The starting design was a nanobody modelled against an archaeal cupin domain protein.

Target: MRKMVVVDPEKIEWEAVKELPEGAWIKMLSIDEETGAFSALFKFDKGFHEPRHNHPSDHDIVIRTGKLVDAEGKEVKKGMFFFAPAGEEHGPFDAPDECVFYAYFNGPAF

Starting nanobody: QVQLVESGGGLVQAEGSLRLSCLVSGDYYNLFLMGWYRQAPGKQREFVARIIGDDDIRYADSVRGRFTISKDNSKKTLYLQMGSLQPEDTAVYYCRLLDLRDYWGQGTQVTVSS

Co-folded model of the target and the binder:
């Protein structure tokens, strides 16, 4: 079970997400040591293309700035919520401008 | 590829000390949660100690006061200083790195003789 925390993301440095193409960054906020569930901020640089993919865990995201655009042109914009269950293929997504989003994963992302 | 390589295990007499090291090699972005776990023959793997970030440390009750976890981010190395070792500390000790992915080392044997 995760502990109660208050975290100031301005005191955390962005770090590259090595499992993704260049241009994806993370700030880890909290993690459950037993399950690997975590909360983080992610940032995609302007023009970033996230390939079609899945994760071993469910995940929720909420867009804080910018937007993600899927292959059909459907937008996930500021304030919108996206969910994908474990193992379900999703994407690709493009970030036409810098996009920052909060994500919760109920286990490891990879 | 990210790899965790433990070292510093060996044979030691009861009440002795050992220092384990875990080197994180490969292309990775941070050392968010790192920890030590151990598995004695015929038993399930059990938690020993972990550090989140630089200063959120927790120990199993059985090792509190005897073991000290620390890390050196510049050397990408996690440490476990083990003191007042007892035969029941005999186990394979595993290093863990948990962030976006859950990484485990291959382990290092610690054997404490009476």
């Amino acid at each position: 079970m995760r502990k109660m925390v208050v975290v100031d993301p301005e005191k955390i440095e962005w770090e590259a997400v090595k499992e993704l193409p260049e241009g994806a960054w993370i700030k880890m906020l909290s993690i459950d040591e037993e399950t690997g569930a975590f909360s983080a901020l992610f940032k995609f640089d302007k023009g970033f293309h996230e390939p079609r993919h899945n994760h071993p865990s469910d995940h929720d995201i909420v867009i804080r700035t910018g937007k993600l655009v899927d292959a059909e042109g459907k937008e996930v914009k500021k304030g919108m919520f996206f969910f994908a269950p474990a193992g379900e293929e999703h994407g690709p997504f493009d970030a036409p401008d810098e996009c920052v989003f909060y994500a919760y994963f109920n286990g490891p992302a990879f | 590829q990210v790899q965790l390589v433990e070292s510093g295990g060996g044979l030691v007499q009861a009440e002795g000390s050992l220092r384990l090291s875990c080197l994180v090699s490969g292309d990775y972005y941070n050392l968010f949660l790192m920890g030590w776990y151990r598995q004695a023959p015929g038993k399930q793997r059990e938690f020993v100690a972990r550090i989140i970030g630089d200063d959120d440390i927790r120990y199993a009750d059985s090792v509190r006061g005897r073991f000290t976890i620390s890390k050196d981010n510049s050397k990408k190395t996690l440490y476990l200083q083990m003191g007042s070792l007892q035969p029941e500390d005999t186990a394979v000790y595993y290093c863990r790195l948990l962030d976006l992915r859950d990484y485990w080392g291959q382990g290092t044997q610690v054997t404490v003789s009476s």

Its CDR3 loop set Leu100 against the target's Val17, Ile26, Phe38, Ala109 and Phe110, while Arg101 formed a salt bridge with target Glu19. The binder's Arg50, Arg58 and Arg96 gathered around target Glu33, and CDR1 lay along the target's Glu15, Lys18, Met28, Ser30 and Ile31. Numbering is sequential along each chain and follows no antibody scheme. Structures and outcomes alike were computed, with a prediction rather than an assay deciding each round. The baseline is always the best design so far.

## Round 1

Consider Y28P/N30S/F32D, which hurt predicted binding. These CDR1 positions had touched the target's Lys18, Glu15 and Met28/Ile31 patch, respectively. The variant could not be placed reliably, leaving the cause unclear.

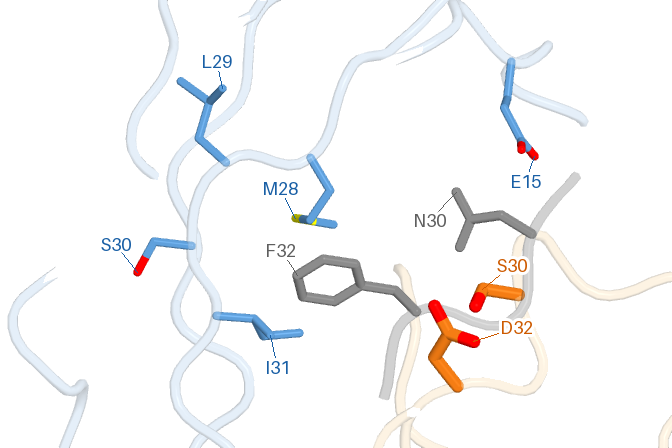
F32D and N30S near target Glu15, Met28 and Ile31, with old side chains in gray, new ones in orange and target residues in blue. Each close-up shows one of several predicted models, with close polar atoms joined by dashes; only those that persist from model to model count as bonds in the text.

## Round 2

The predicted outcome for D99I/L100R was a loss. Binder Asp99 had only grazed the target, but Leu100 had occupied the hydrophobic patch around target Phe38. No dependable pose emerged, though a charged arginine would plausibly suit that patch poorly.

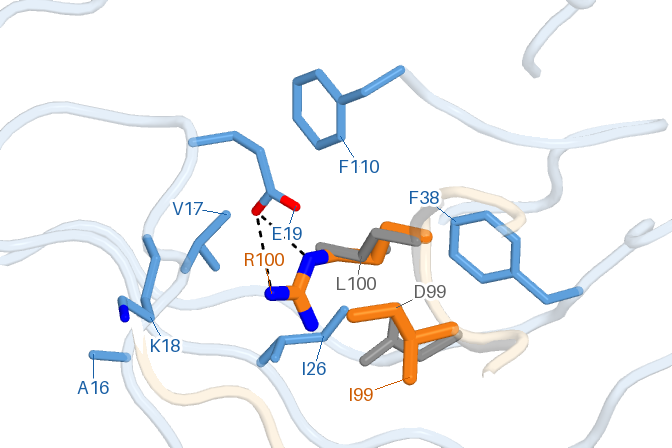
L100R and D99I with target Val17, Ile26, Phe38 and Phe110.

## Round 3

The binder received N30F/R96T, and modelled binding declined. Its Asn30 had touched target Glu15, and Arg96 had hydrogen-bonded to the backbone of target Glu33. Threonine may be too short for that bond, although the new pose was uncertain.

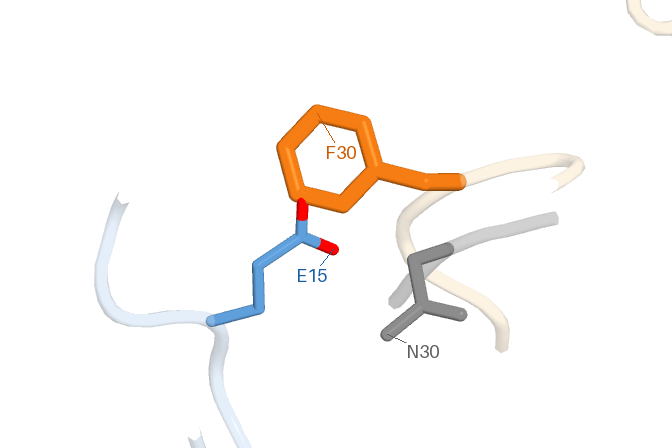
N30F beside target Glu15, overlaid on the baseline pose.

## Round 4

For D27Y/D56W/L100G, predicted affinity went down, with no trustworthy pose. Neither binder aspartate had made much contact, so suspicion falls on glycine, which has no side chain to cover the target's Ile26 and Phe38.

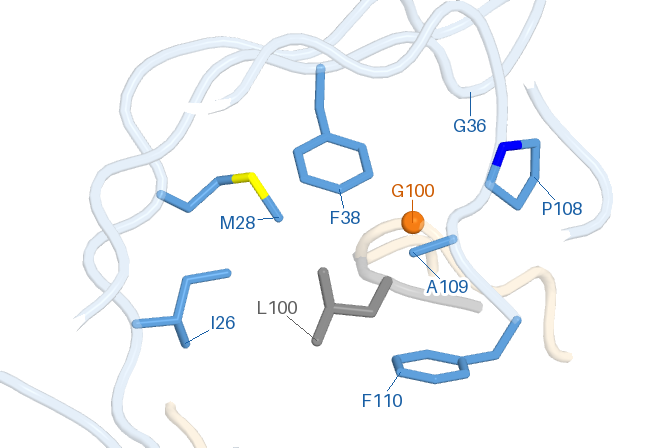
L100G near target Ile26, Phe38 and Phe110, overlaid on the baseline pose.

## Round 5

D56H/R96S/L100M left the modelled hold looser. Serine probably could not reach the target's Glu33 backbone as arginine had, and flexible methionine may have fitted the hydrophobic patch less neatly than leucine. Without a reliable pose, both ideas remained guesses.

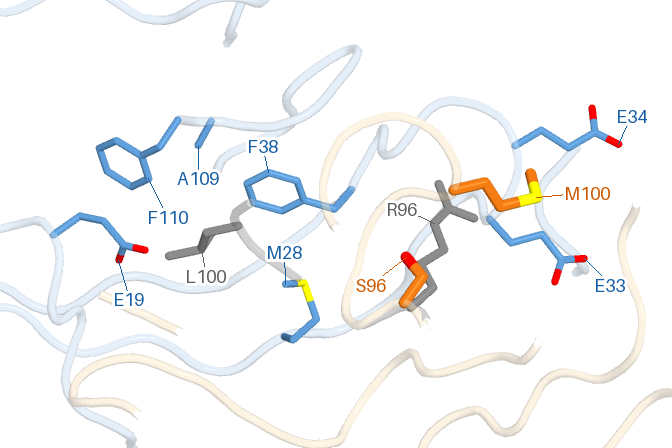
L100M and R96S near target Glu33 and Phe38, overlaid on the baseline pose.

## Round 6

Next came Y29W/F32H/R96P, which harmed predicted binding and left the placement unresolved. The binder's Tyr29 had rested on target Glu15, and its Phe32 on target Met28 and Ile31. Proline removed the side chain bonded to target Glu33 and may also have distorted the base of CDR3.

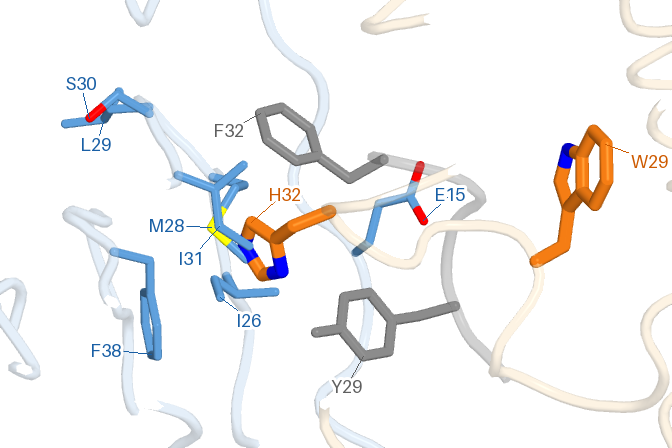
Y29W and F32H near target Glu15, Met28 and Ile31, overlaid on the baseline pose.

## Round 7

Against the baseline, still the starting design, Y28S/R96Y was a predicted loss. Binder Tyr28's packing against target Lys18 and binder Arg96's bond to target Glu33 may both have gone, but the model was too uncertain to say.

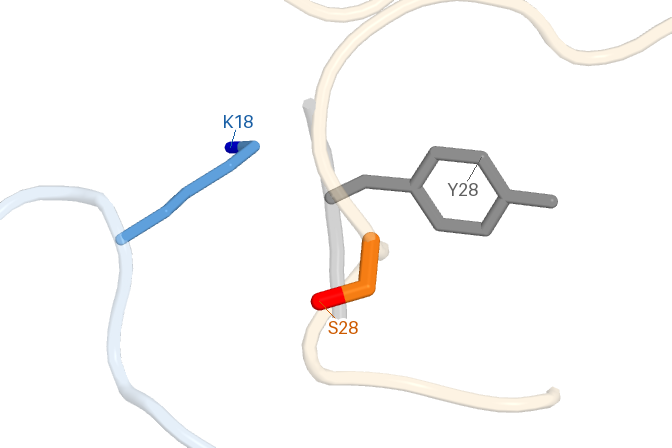
Y28S beside target Lys18, overlaid on the baseline pose.

## Round 8

With D99Y/L100Y, computed binding improved greatly, making this the new baseline. Where the binder's Asp99 had hardly made contact, Tyr99 lay against target Met28 and hydrogen-bonded to target Glu15, as binder Asn30 now did too.

Binder Tyr100 kept most of leucine's hydrophobic contacts and added hydrogen bonds to the target's Glu19 and Lys18 backbone. A ring tipped with a hydroxyl plausibly suits a greasy surface with a polar rim, though neither substitution was tested alone.

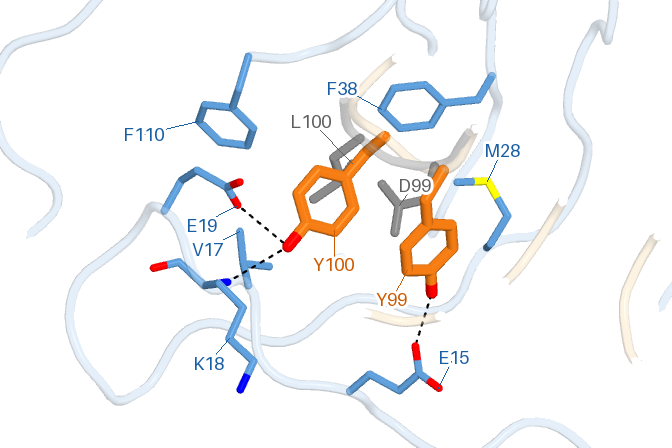
L100Y and D99Y with target Glu15, Glu19, Met28 and Phe38.

## Round 9

Y99N/Y100L sent predicted affinity down. Binder Asn99 merely brushed target Ile31, giving up tyrosine's contacts with target Glu15 and Met28. Binder Leu100 still covered the hydrophobic patch but lacked the bonds to target Lys18 and Glu19. Either loss could have mattered.

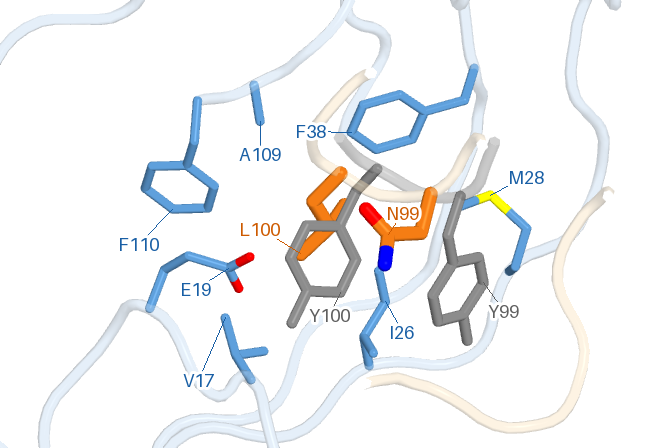
Y100L and Y99N with target Glu19, Ile26, Met28 and Phe38.

## Round 10

F32K/Y100W loosened the predicted grip. Binder Lys32 lost phenylalanine's packing on target Met28 and Ile31. Binder Trp100 kept a hydrogen bond to target Glu19, but the bond to target Lys18 vanished, as did binder Tyr99's to target Glu15. The larger ring may have crowded its neighbour.

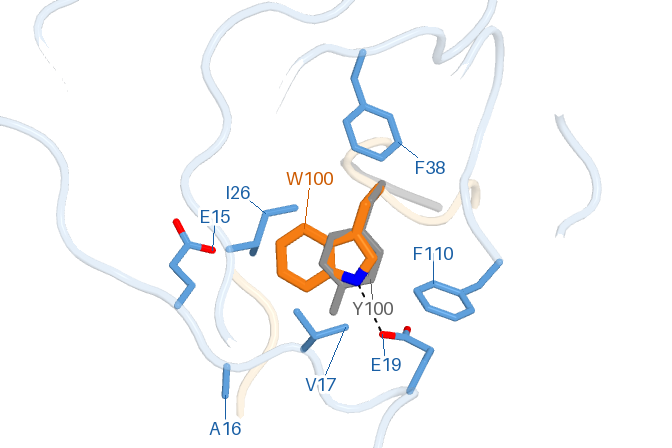
Y100W among target Glu15, Glu19, Ile26, Phe38 and Phe110.

## Round 11

Take R58K/Y99S/R101Y, which hurt modelled binding. The binder's salt bridges from Arg58 to target Glu33 and from Arg101 to target Glu19 disappeared, and serine was apparently too small to cover target Met28. With contact reduced at all three positions, none could be singled out.

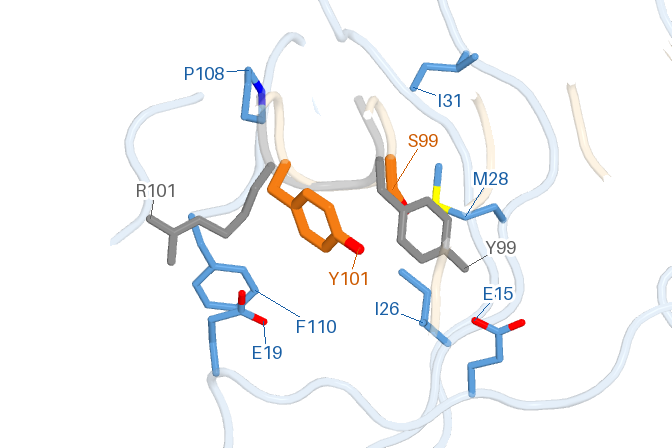
Y99S and R101Y with target Glu15, Glu19, Met28 and Phe110.

## Round 12

The computed result for N30R/R96D was a large loss, without a credible pose. The binder's Asn30 and Arg96 had hydrogen-bonded to target Glu15 and Glu33. Aspartate cannot donate arginine's bond, and its charge was probably unwelcome beside the target's Glu33 and Glu34.

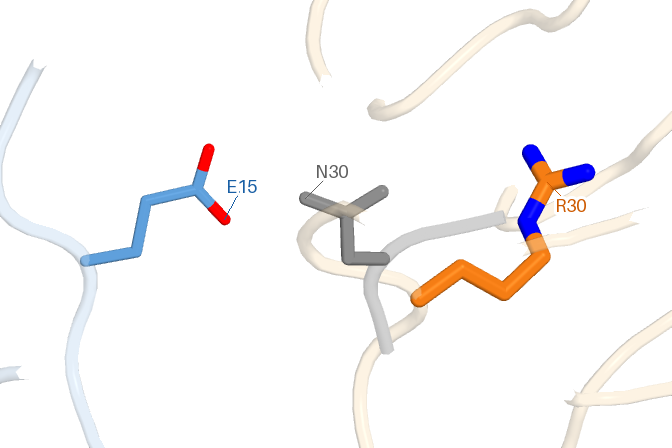
N30R beside target Glu15.

## Round 13

The substitutions Y29H/N30H/Y100N brought a steep decline in predicted binding. The pose was unresolved, but small, polar asparagine seems a poor replacement for a ring spanning the target's Ile26, Phe38 and Phe110. Binder Asn30's bond to target Glu15 was also at stake.

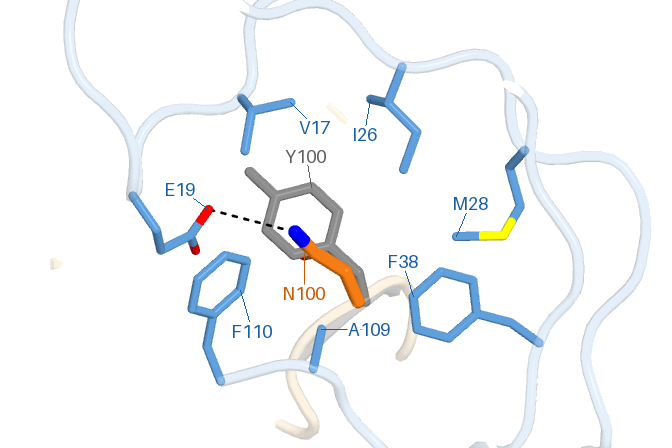
Y100N with target Glu19, Ile26, Phe38 and Phe110.

## Round 14

For N30S/Y100L, predicted affinity went up, and the variant became the baseline. Binder Ser30 bonded to target Glu15 through both backbone and side chain, while binder Tyr99 lost its bond there. Binder Leu100 gave up the bonds to target Lys18 and Glu19 but paired with the backbone of target Phe110 as well as Ala109.

Elsewhere, binder Tyr29 picked up target Val17 and Glu19, binder Arg96 reached the target's Glu34 backbone, and binder Arg50 no longer sat near the like charge of target Lys3. Y100L had also featured in round 9, so its value seemed to depend on its company.

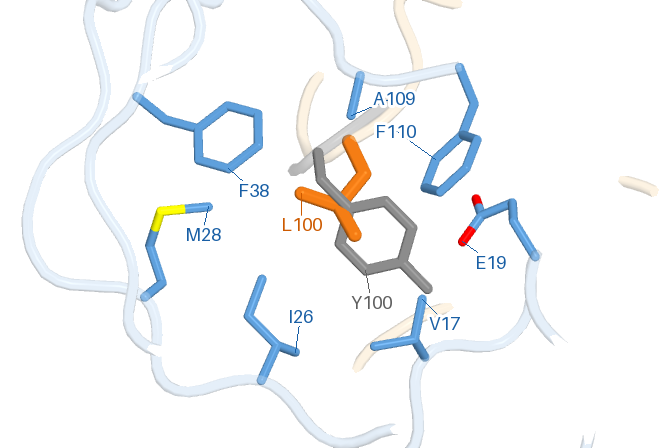
Y100L with target Ile26, Phe38, Ala109 and Phe110.

## Round 15

R50K/Y99V/L100K left the modelled hold much looser and the placement uncertain. Burying lysine where binder Leu100 had met target Phe38 would probably be costly. The binder's Arg50 salt bridge to target Glu33 and Tyr99 packing on target Met28 may have suffered too.

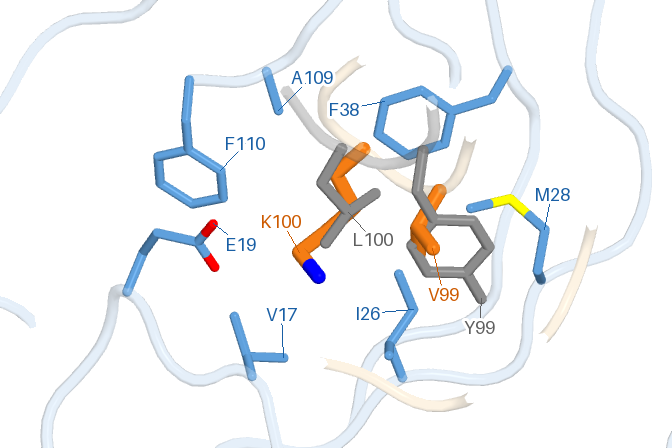
L100K and Y99V with target Ile26, Met28, Phe38 and Phe110.

## Round 16

Then came Y28P/Y99N, which badly hurt predicted binding. Binder position 28 stayed peripheral, while Asn99 only skimmed target Met28. Binder Arg50 also lost its packing on target Glu33, and binder Arg96 its bond to target Glu34. Together with rounds 9 and 11, this suggested that the ring at 99 mattered, though proline may have contributed.

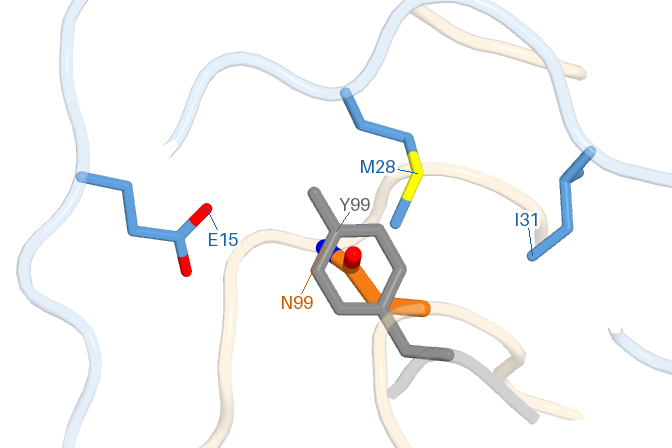
Y99N near target Glu15, Met28 and Ile31.

## Round 17

The predicted outcome for Y28R/F32D/R58K was a gain, and all three substitutions entered the baseline. The contacts did little to explain it. Binder Arg28 grazed target Glu15 and Lys18, binder position 32 had no stable contact before or after, and Lys58 lost arginine's salt bridge to target Glu33. The one addition was binder Asp27 resting against target Lys18. F32D may have been easier to tolerate than in round 1 because the phenylalanine had already disengaged.

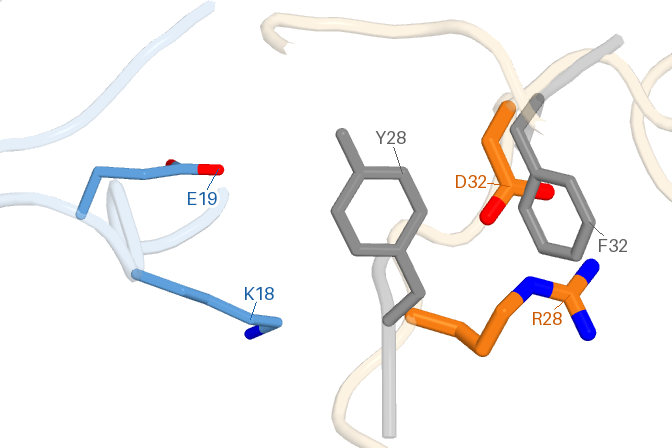
Y28R and F32D with target Lys18 and Glu19.

## Round 18

The binder took on R28Q/R50H/L100F, and computed binding declined sharply. Its Gln28 gained a backbone hydrogen bond to target Lys18, but His50 lost arginine's salt bridge to target Glu33. Binder Phe100 touched more hydrophobic residues yet lost the backbone bond to target Phe110. The binder's Tyr29 and Ser30 also shed contacts with target Glu15, perhaps reflecting a shifted fit.

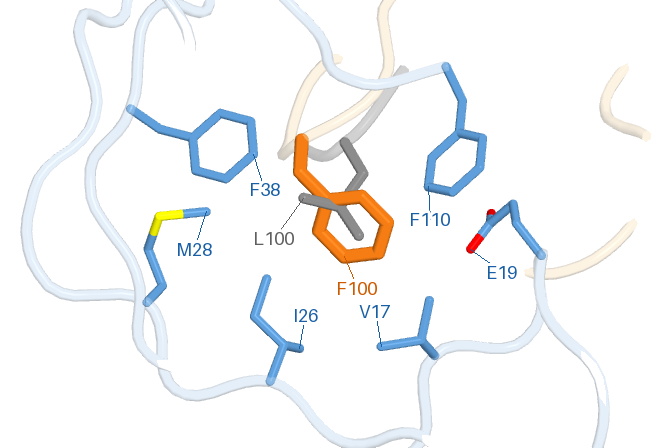
L100F among target Val17, Ile26, Met28, Phe38 and Phe110.

## What this target wants

The best design came from round 17. It carried Y28R/N30S/F32D/R58K/D99Y and was predicted to bind far better than the start, with a confidently modelled interface.

Final nanobody: QVQLVESGGGLVQAEGSLRLSCLVSGDRYSLDLMGWYRQAPGKQREFVARIIGDDDIKYADSVRGRFTISKDNSKKTLYLQMGSLQPEDTAVYYCRLLYLRDYWGQGTQVTVSS

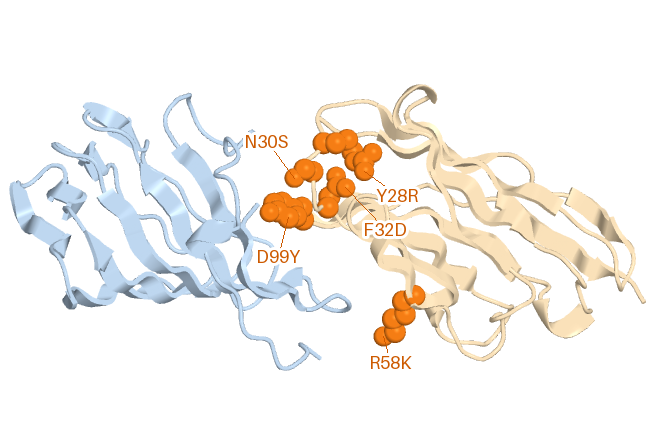
The final complex, with the target in pale blue, the binder in pale orange and side chains changed from the start as orange spheres.

The predictions favor a hydrophobic centre in CDR3: binder Leu98 on target Ile31, an aromatic Tyr99 on target Met28, and Leu100 on target Ile26, Phe38 and Phe110, with backbone bonds to the target's C-terminus. Tyrosine also served at 100. Around the acidic rim, they favor hydrogen-bond donors and positive charges: the binder's small Ser30 at target Glu15, its Tyr29 and Arg101 at target Glu19, and its Arg50 and Arg96 at target Glu33. Binder positions 28, 32 and 58 ended up making little or no contact.

Since substitutions always came in groups, the warnings are inferences. The predictions argue against replacing the binder's Arg50 or Arg96, shrinking Tyr99, or putting a charged, tiny or small polar residue at 100. Extra bulk there was no guarantee either, as the variants carrying tryptophan or phenylalanine also fell behind.